Tuning a nanobody against a putative pterin-4-alpha-carbinolamine dehydratase

The target, a putative pterin-4-alpha-carbinolamine dehydratase from unclassified Alphaproteobacteria: MNNFKNQKCKPCSTKTPKMENSEIRKNLFLLNNWALNDSKDMIYKKFKFKNFSDSLNFVNLVGALAENEGHHPDISLGYGYCLIMIHTHAIKGLSLNDFILATKIDTINLD

The starting binder, a 118-residue nanobody: QVQLVEYGGGSVQAGGYLRLSCVASGSISRILYMGWYRQAPGKERELVASIVVEVSIKYADSVKGRFTISRDNAKNTVYLQMNSLKPEDTAVYYCAAYIRSGGIYFYWGQGTQVTVSS

Co-folded model of the target and the binder:
């Protein structure tokens, strides 16, 4: 069972070790429909909505969450969708923060 | 139609406490974000505390350790417990929320005055 939603993102530096491939696959399996890019340094998910206004408001919620956690995604926004892309820029790879943030973003869409 | 109403404002001496509540009413599926903001005369509105669903809480540095945000989903209510109040906490306090109600919508409350005298 995934416990990322109860954790807090921690500051990262260039000295933070990047997550190894086996741990990436383990943590990715615990997420809900997030994908790994070919370079294994980013996870991403596309969220769909009925219109642009819902997409924009979802993006603002993700922004509030990212600011609270101190860890920030790249976001692509369009009519009826947004693509959330999470990576740890300081290490050019993945850290625990990426999975914590992904899990918390998913909780915004739970009913 | 959703409406936010703040309760619990008032006057208190320094060192005292107040508990604010923000009650959301109307056709609500889920509160996705609730923030407490404050605005003192001549100052910009500032974030005091926020909660994103049940998974992320943030406080302004000036209130950490003294203020606590919490929520009661059954009552569609978010609270701000304010302890060890200081004169610089004097402001109009507003709640704001993103609410799922068919779509996702953003609302402000009308504000409640908090006055802390020395």
């Amino acid at each position: 069972m995934n416990n990322f939603k109860n954790q807090k993102c921690k500051p990262c530096s260039t000295k933070t070790p990047k997550m190894e491939n086996s741990e990436i696959r383990k943590n990715l399996f615990l997420l809900n429909n997030w994908a790994l890019n070919d370079s294994k340094d980013m996870i991403y998910k596309k969220f769909k909505f009925k219109n642009f206004s819902d997409s924009l408001n979802f993006v603002n919620l993700v922004g509030a969450l990212a600011e609270n956690e101190g860890h920030h995604p790249d976001i692509s926004l369009g009519y009826g969708y947004c693509l959330i892309m999470i990576h740890t820029h300081a290490i050019k790879g993945l850290s625990l923060n990426d999975f914590i943030l992904a899990t918390k973003i998913d909780t915004i869409n739970l009913d | 139609q959703v409406q936010l109403v703040e309760y619990g404002g008032g006057s208190v001496q320094a060192g005292g406490y107040l508990r604010l509540s923000c009650v959301a009413s109307g056709s609500i599926s889920r509160i996705l974000y609730m923030g407490w903001y404050r605005q003192a005369p001549g100052k910009e509105r500032e974030l005091v505390a926020s909660i994103v669903v049940e998974v992320s809480i943030k406080y302004a540095d000036s209130v950490k350790g003294r203020f606590t945000i919490s929520r009661d989903n059954a009552k569609n209510t978010v609270y701000l417990q304010m302890n060890s109040l200081k004169p610089e906490d004097t402001a109009v306090y507003y709640c704001a929320a993103y609410i799922r109600s068919g779509g996702i919508y953003f609302y402000w409350g009308q504000g409640t005055q908090v006055t802390v005298s020395s």

The site is mostly helical. The target offers a hydrophobic patch of F58, L61, A64, L65 and I108, with polar D54, N57, N60, N68 and E69 alongside, plus K5 and the stretch from K104 to D111. Numbering is sequential along each chain, with no antibody scheme, and every mutation is in the binder. All structures and outcomes here are computed, and none has been tested experimentally.

Round 1 is V53→L in CDR2. Should the binder carry it, its predicted affinity will fall. Valine only grazes target T107 and I108, while leucine packs against both. However, binder V52 loses target I108, and binder V55 loses target K5 and T107, so the longer side chain seems to gain its contacts at its neighbours' expense.

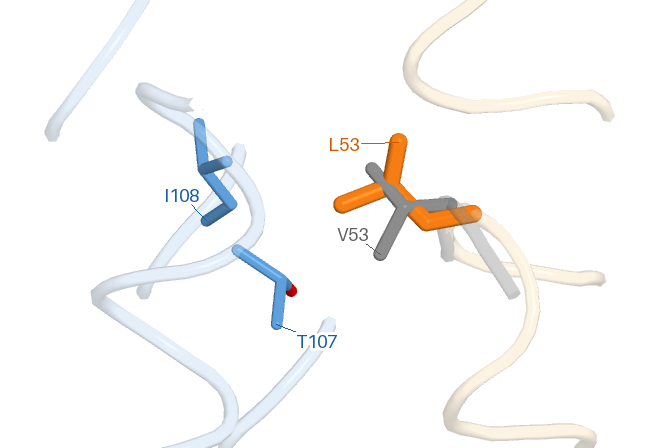
V53→L beside target T107 and I108, with the old side chain gray, the new one orange and target residues blue. Only one of the repeated predictions is pictured each time, with dashes for its possible hydrogen bonds; a bond that most other predictions lack is treated as absent in the text.

Round 2 sets Y33→V, in CDR1, against the running best, which is still the starting design, and its predicted binding is far inferior. Tyrosine lies against target L61 and A64, and with valine the complex cannot be modelled with confidence. Valine is probably too short to cover that hydrophobic surface.

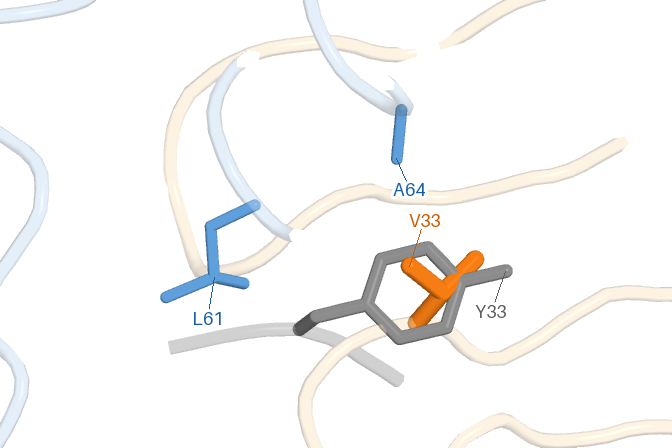
Y33→V with target L61 and A64.

In round 3, the CDR2 variant S56→E is predicted to be a much weaker binder. Serine hydrogen-bonds to target N68 and E69, whereas the variant has no reliable docking position. Glutamate brings both extra length and a negative charge close to E69, and either could be the trouble.

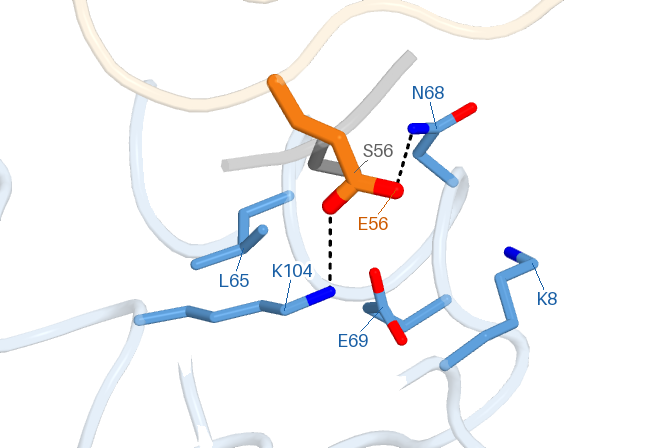
S56→E with target K8, L65, N68, E69 and K104.

Round 4 puts R30→M in CDR1, and predicted affinity drops sharply. Arginine hydrogen-bonds to the backbone of target T107 and L110. Methionine keeps much of the length but has no side-chain donor. No dependable complex emerges, so it is unclear whether the missing bonds or the methionine itself is responsible.

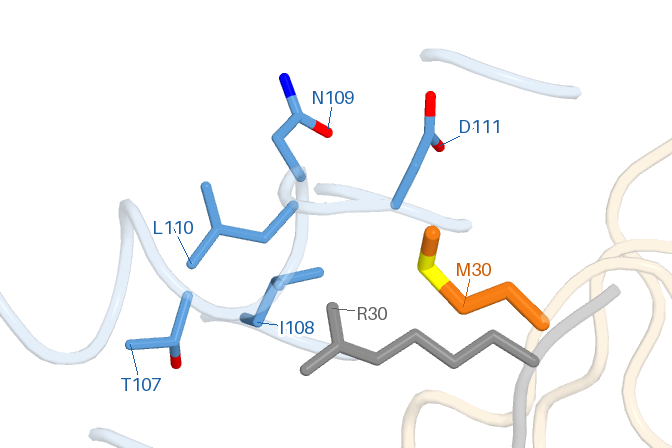
R30→M laid onto the earlier design's pose, with target T107 through D111.

Round 5 compares L32→I, also in CDR1, with the running best, and its computed binding is inferior. Isoleucine keeps leucine's contact with target L61 and adds I108. Binder E54 gains a salt bridge to target K5, and binder R100 a hydrogen bond to the backbone of target N109. Against that, binder V52 leaves target I108, and binder V55 loses target K5 and its backbone bond to K104. The loosening of CDR2 may outweigh the gains.

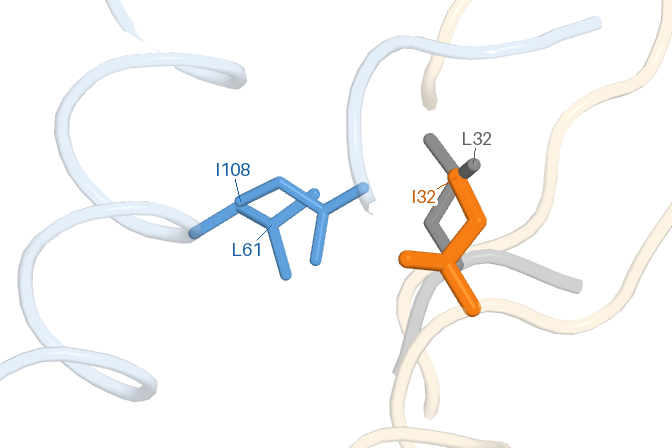
L32→I with target L61 and I108.

The round 6 variant, I104→M in CDR3, is expected to bind much more weakly. Binder I104 packs against target N57 and hydrogen-bonds through its backbone to target D54 and N57. Methionine has the same backbone atoms, yet its placement is uncertain, hinting that side-chain shape helps hold this loop in position.

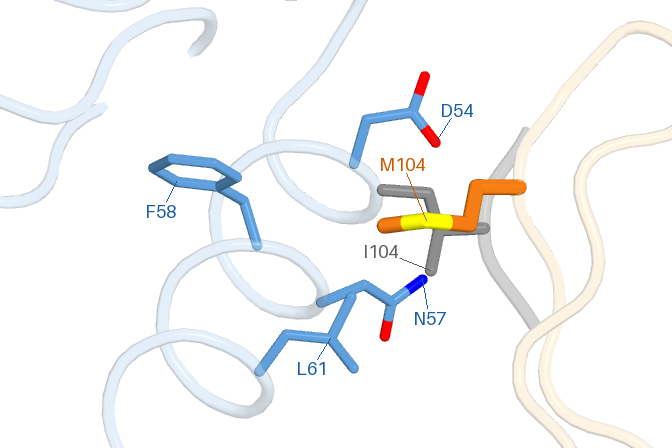
I104→M with target D54, N57, F58 and L61.

Should the binder carry S50→M, the CDR2 mutation of round 7, its predicted affinity will fall steeply. Serine hydrogen-bonds to target N68. Methionine replaces the small hydroxyl with a long nonpolar chain, a poor partner for an amide, and no convincing binding mode remains.

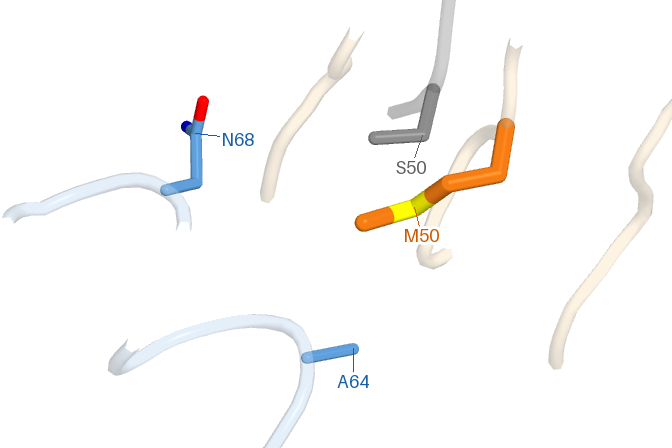
S50→M with target A64 and N68.

Round 8 sets I104→L against the running best, and its modelled binding is far inferior. There is no trustworthy structure in which to look for the contacts with target D54 and N57. Leucine matches isoleucine in size and is similarly hydrophobic, so the branch point, one carbon farther out, is the likely issue.

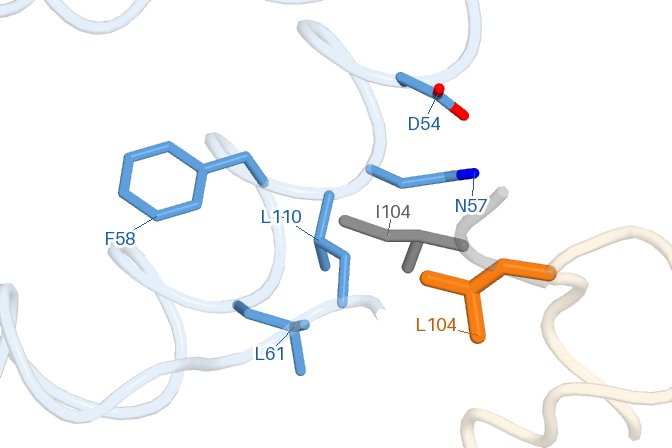
I104→L with target D54, N57, F58, L61 and L110.

In round 9, I104→S is predicted to be a far weaker binder. Serine gives up both the branching and the hydrocarbon surface that rests on target N57, and the docking is again unresolved. Being small and polar apparently does not suit this spot, despite the polar partners.

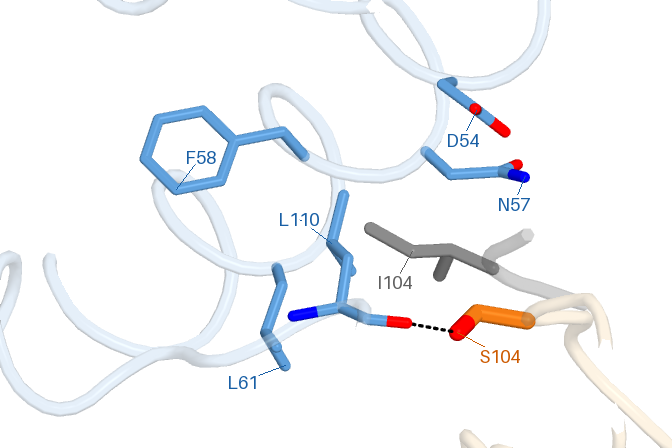
I104→S with target D54, N57, F58, L61 and L110.

Round 10 is K58→G in CDR2, and with it the predicted affinity rises. Lysine packs against target N68, which glycine hardly reaches. Binder V52 now meets target A64 and binder V55 meets target L65, although binder R30 loses its bond to target T107 and V55 loses target K5. Removing the side chain plausibly lets CDR2 settle onto the helix. This variant becomes the running best.

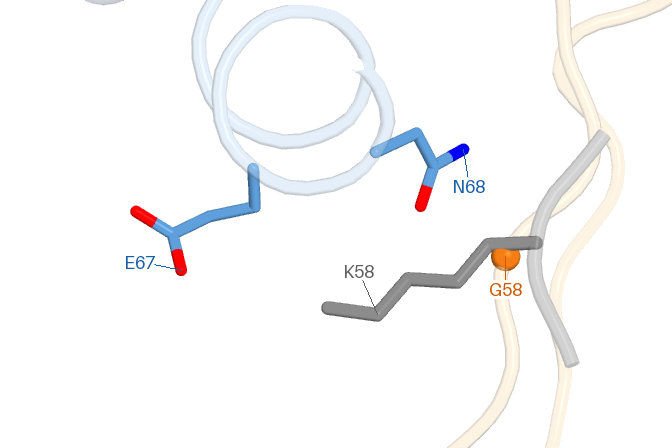
K58→G with target E67 and N68.

Round 11 measures G58→H against the new running best, and its predicted binding is far inferior. Histidine restores packing on target N68, but binder S50 loses its hydrogen bond to that residue and binder V52 loses target A64. As with lysine, bulk here seems to hold CDR2 away from the helix. Glycine stays.

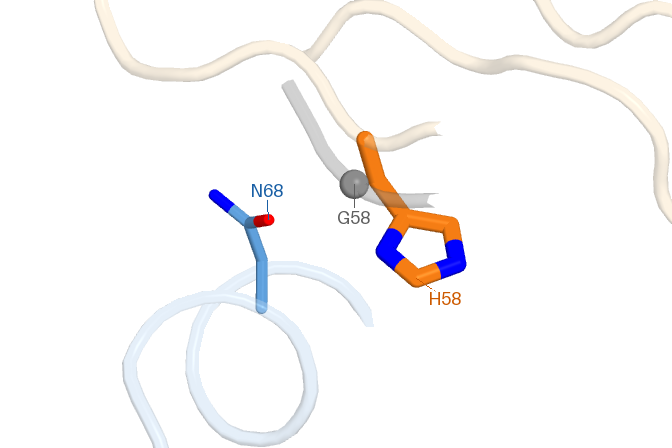
G58→H with target N68.

The round 12 variant, Y33→W, is a weaker binder in the prediction. Tryptophan covers target L61 and A64 just as tyrosine does, but binder V52 loses A64, perhaps crowded out by the larger ring. Taken with valine, this suggests that tyrosine is about the size the space allows.

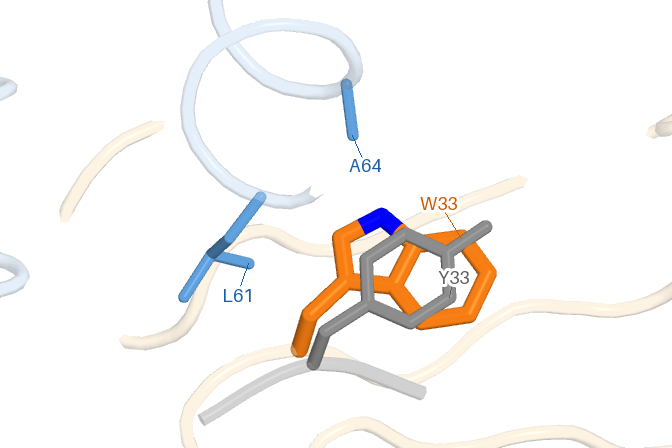
Y33→W with target L61 and A64.

Should the binder carry S56→K in round 13, its predicted affinity will fall a long way. In the running best, serine both hydrogen-bonds to and packs against target N68. Lysine might look complementary to nearby target E69, but it yields no credible complex. Since both charges fare badly, length is a better explanation than the sign of the charge.

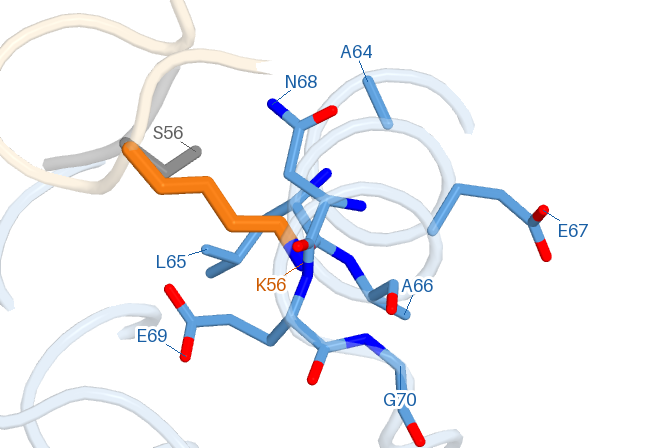
S56→K laid onto the earlier design's pose, with target A64 through G70.

Round 14 sets I104→V against the running best, and their predicted binding is about the same. Valine keeps the packing and backbone bond with target N57, but loses the bond to target D54 and the contact isoleucine now makes with target F58. Elsewhere, binder L32 gains target L110, binder Y98 trades packing on target N57 for a bond to N60, binder R30 moves its bond from target L110 to N109, and binder V52 leaves target I108. Valine alone among the replacements shares isoleucine's beta branching, which may be why it is tolerated. Isoleucine is retained.

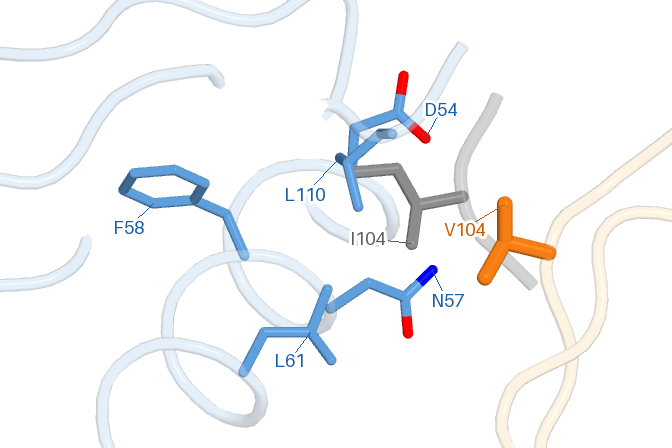
I104→V with target D54, N57, F58, L61 and L110.

In round 15, S50→I is predicted to bind much more weakly. Like methionine, isoleucine cannot replace serine's hydrogen bond to target N68, and it leaves the complex poorly defined. The lost hydroxyl and the added bulk could each contribute.

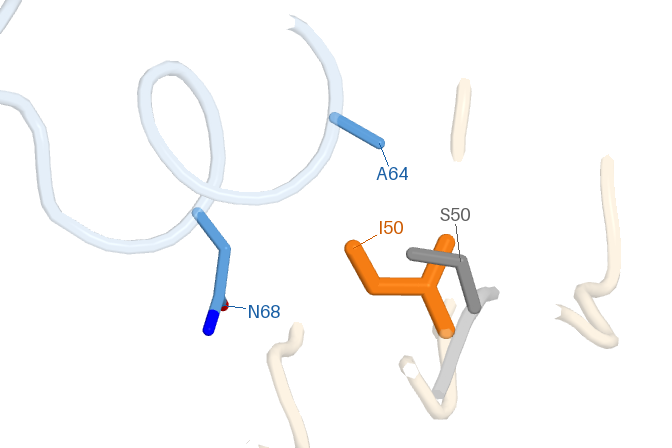
S50→I with target A64 and N68.

Round 16 brings R30→G, and predicted affinity holds roughly steady. Arginine's bonds, here to the backbone of target L110 and D111, vanish, and glycine makes no lasting contact. Binder L32 gains target L110, binder I57 forms a backbone bond to target K8, and binder Y98 shifts from target N57 to N60, while binder Y33 loses target L61 and binder V52 loses target I108. Arginine's bonds thus look dispensable in this background, so their loss alone does not readily explain the methionine result. Arginine stays.

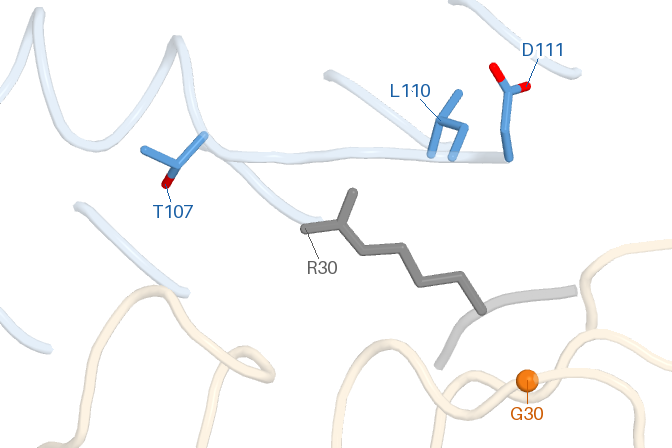
R30→G with target T107, L110 and D111.

Round 17 compares V52→I, in CDR2, with the running best, and its predicted binding is superior. Both residues pack against target A64, L65 and I108, and isoleucine's extra carbon probably fills that hydrophobic space more snugly. Binder R30 also regains its bond to the backbone of target T107 and packs against L110. The mutation is carried forward with G58.

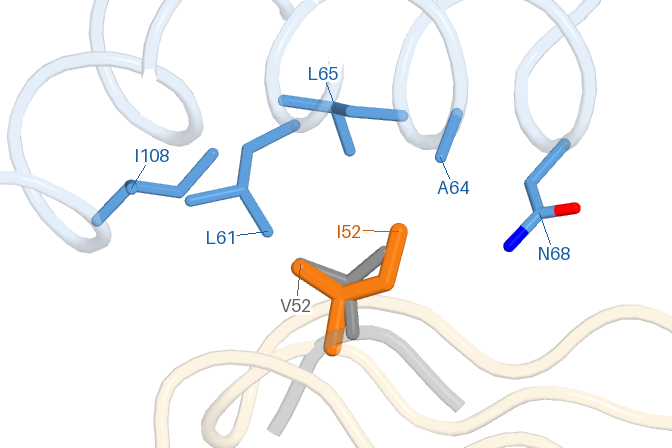
V52→I with target L61, A64, L65, N68 and I108.

The round 18 variant, Y105→K in CDR3, is essentially no different from the running best in predicted binding. Tyrosine merely skims target K50 and N57, and lysine skims only N57. Binder E54 picks up packing on target T107 without evident benefit. The position appears peripheral, and tyrosine is kept.

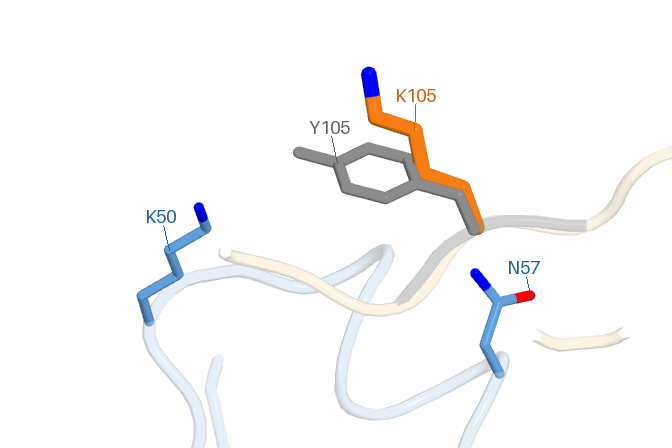
Y105→K with target K50 and N57.

Should the binder carry E54→D, the CDR2 mutation of round 19, its predicted affinity will rise. Glutamate has only a glancing contact with target K5, while aspartate forms a salt bridge with it, and binder V55 packs against K5 again. The charge is unchanged, so the shorter side chain presumably positions its carboxylate better. This becomes the running best.

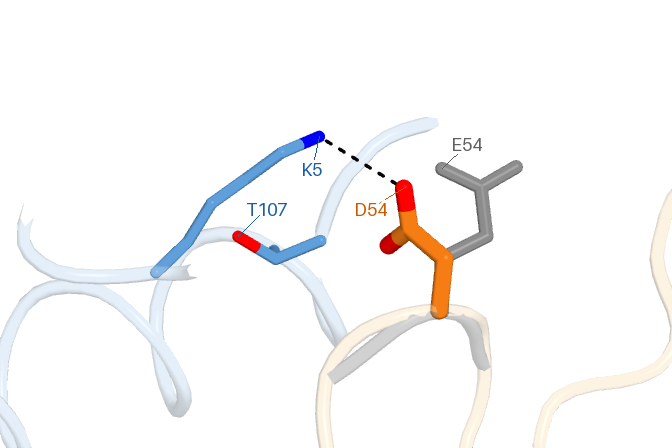
E54→D with target K5 and T107.

The best design overall is V52→I/E54→D/K58→G, with all its changes in CDR2. It is predicted to bind far better than the start, and its interface is modelled with confidence.

Final sequence: QVQLVEYGGGSVQAGGYLRLSCVASGSISRILYMGWYRQAPGKERELVASIIVDVSIGYADSVKGRFTISRDNAKNTVYLQMNSLKPEDTAVYYCAAYIRSGGIYFYWGQGTQVTVSS

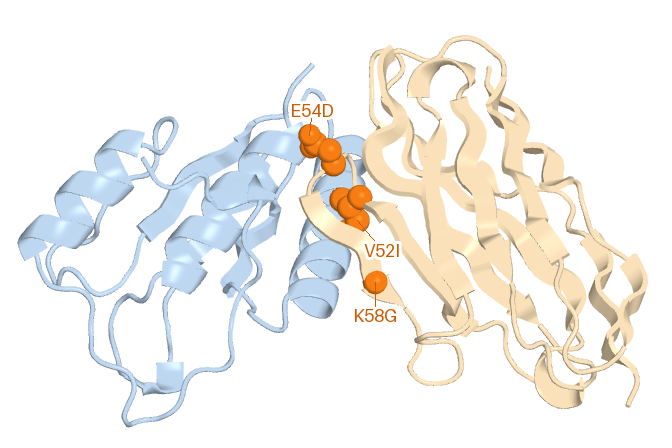
The whole final complex, with the target pale blue, the binder pale orange and the side chains that differ from the start as orange spheres.

On this target, the predictions favor closely fitted cover for the hydrophobic patch: binder L32 and Y33 over target L61, and binder I52 against target A64, L65 and I108. Binder V53 and V55 extend that cover toward target T107, with V55 also holding target K104. Near target N68, they favor small residues, namely hydrogen-bonding serines at binder 50 and 56 and glycine at 58. Target K5 is best met by a short acid at binder 54, and target N57 by a beta-branched hydrophobic residue at binder 104, with binder Y98 alongside. In the final model, binder R30 and R100 engage the target's C-terminal end, R100 through a salt bridge to D111, although position 30 also tolerates glycine.

The predictions disfavor bulk around target N68, a much smaller or larger residue at binder 33, methionine at 30, and methionine, leucine or serine at 104. They also warn against mutations that add a contact while dislodging binder positions 52 and 55 from the target, as L32→I and V53→L do.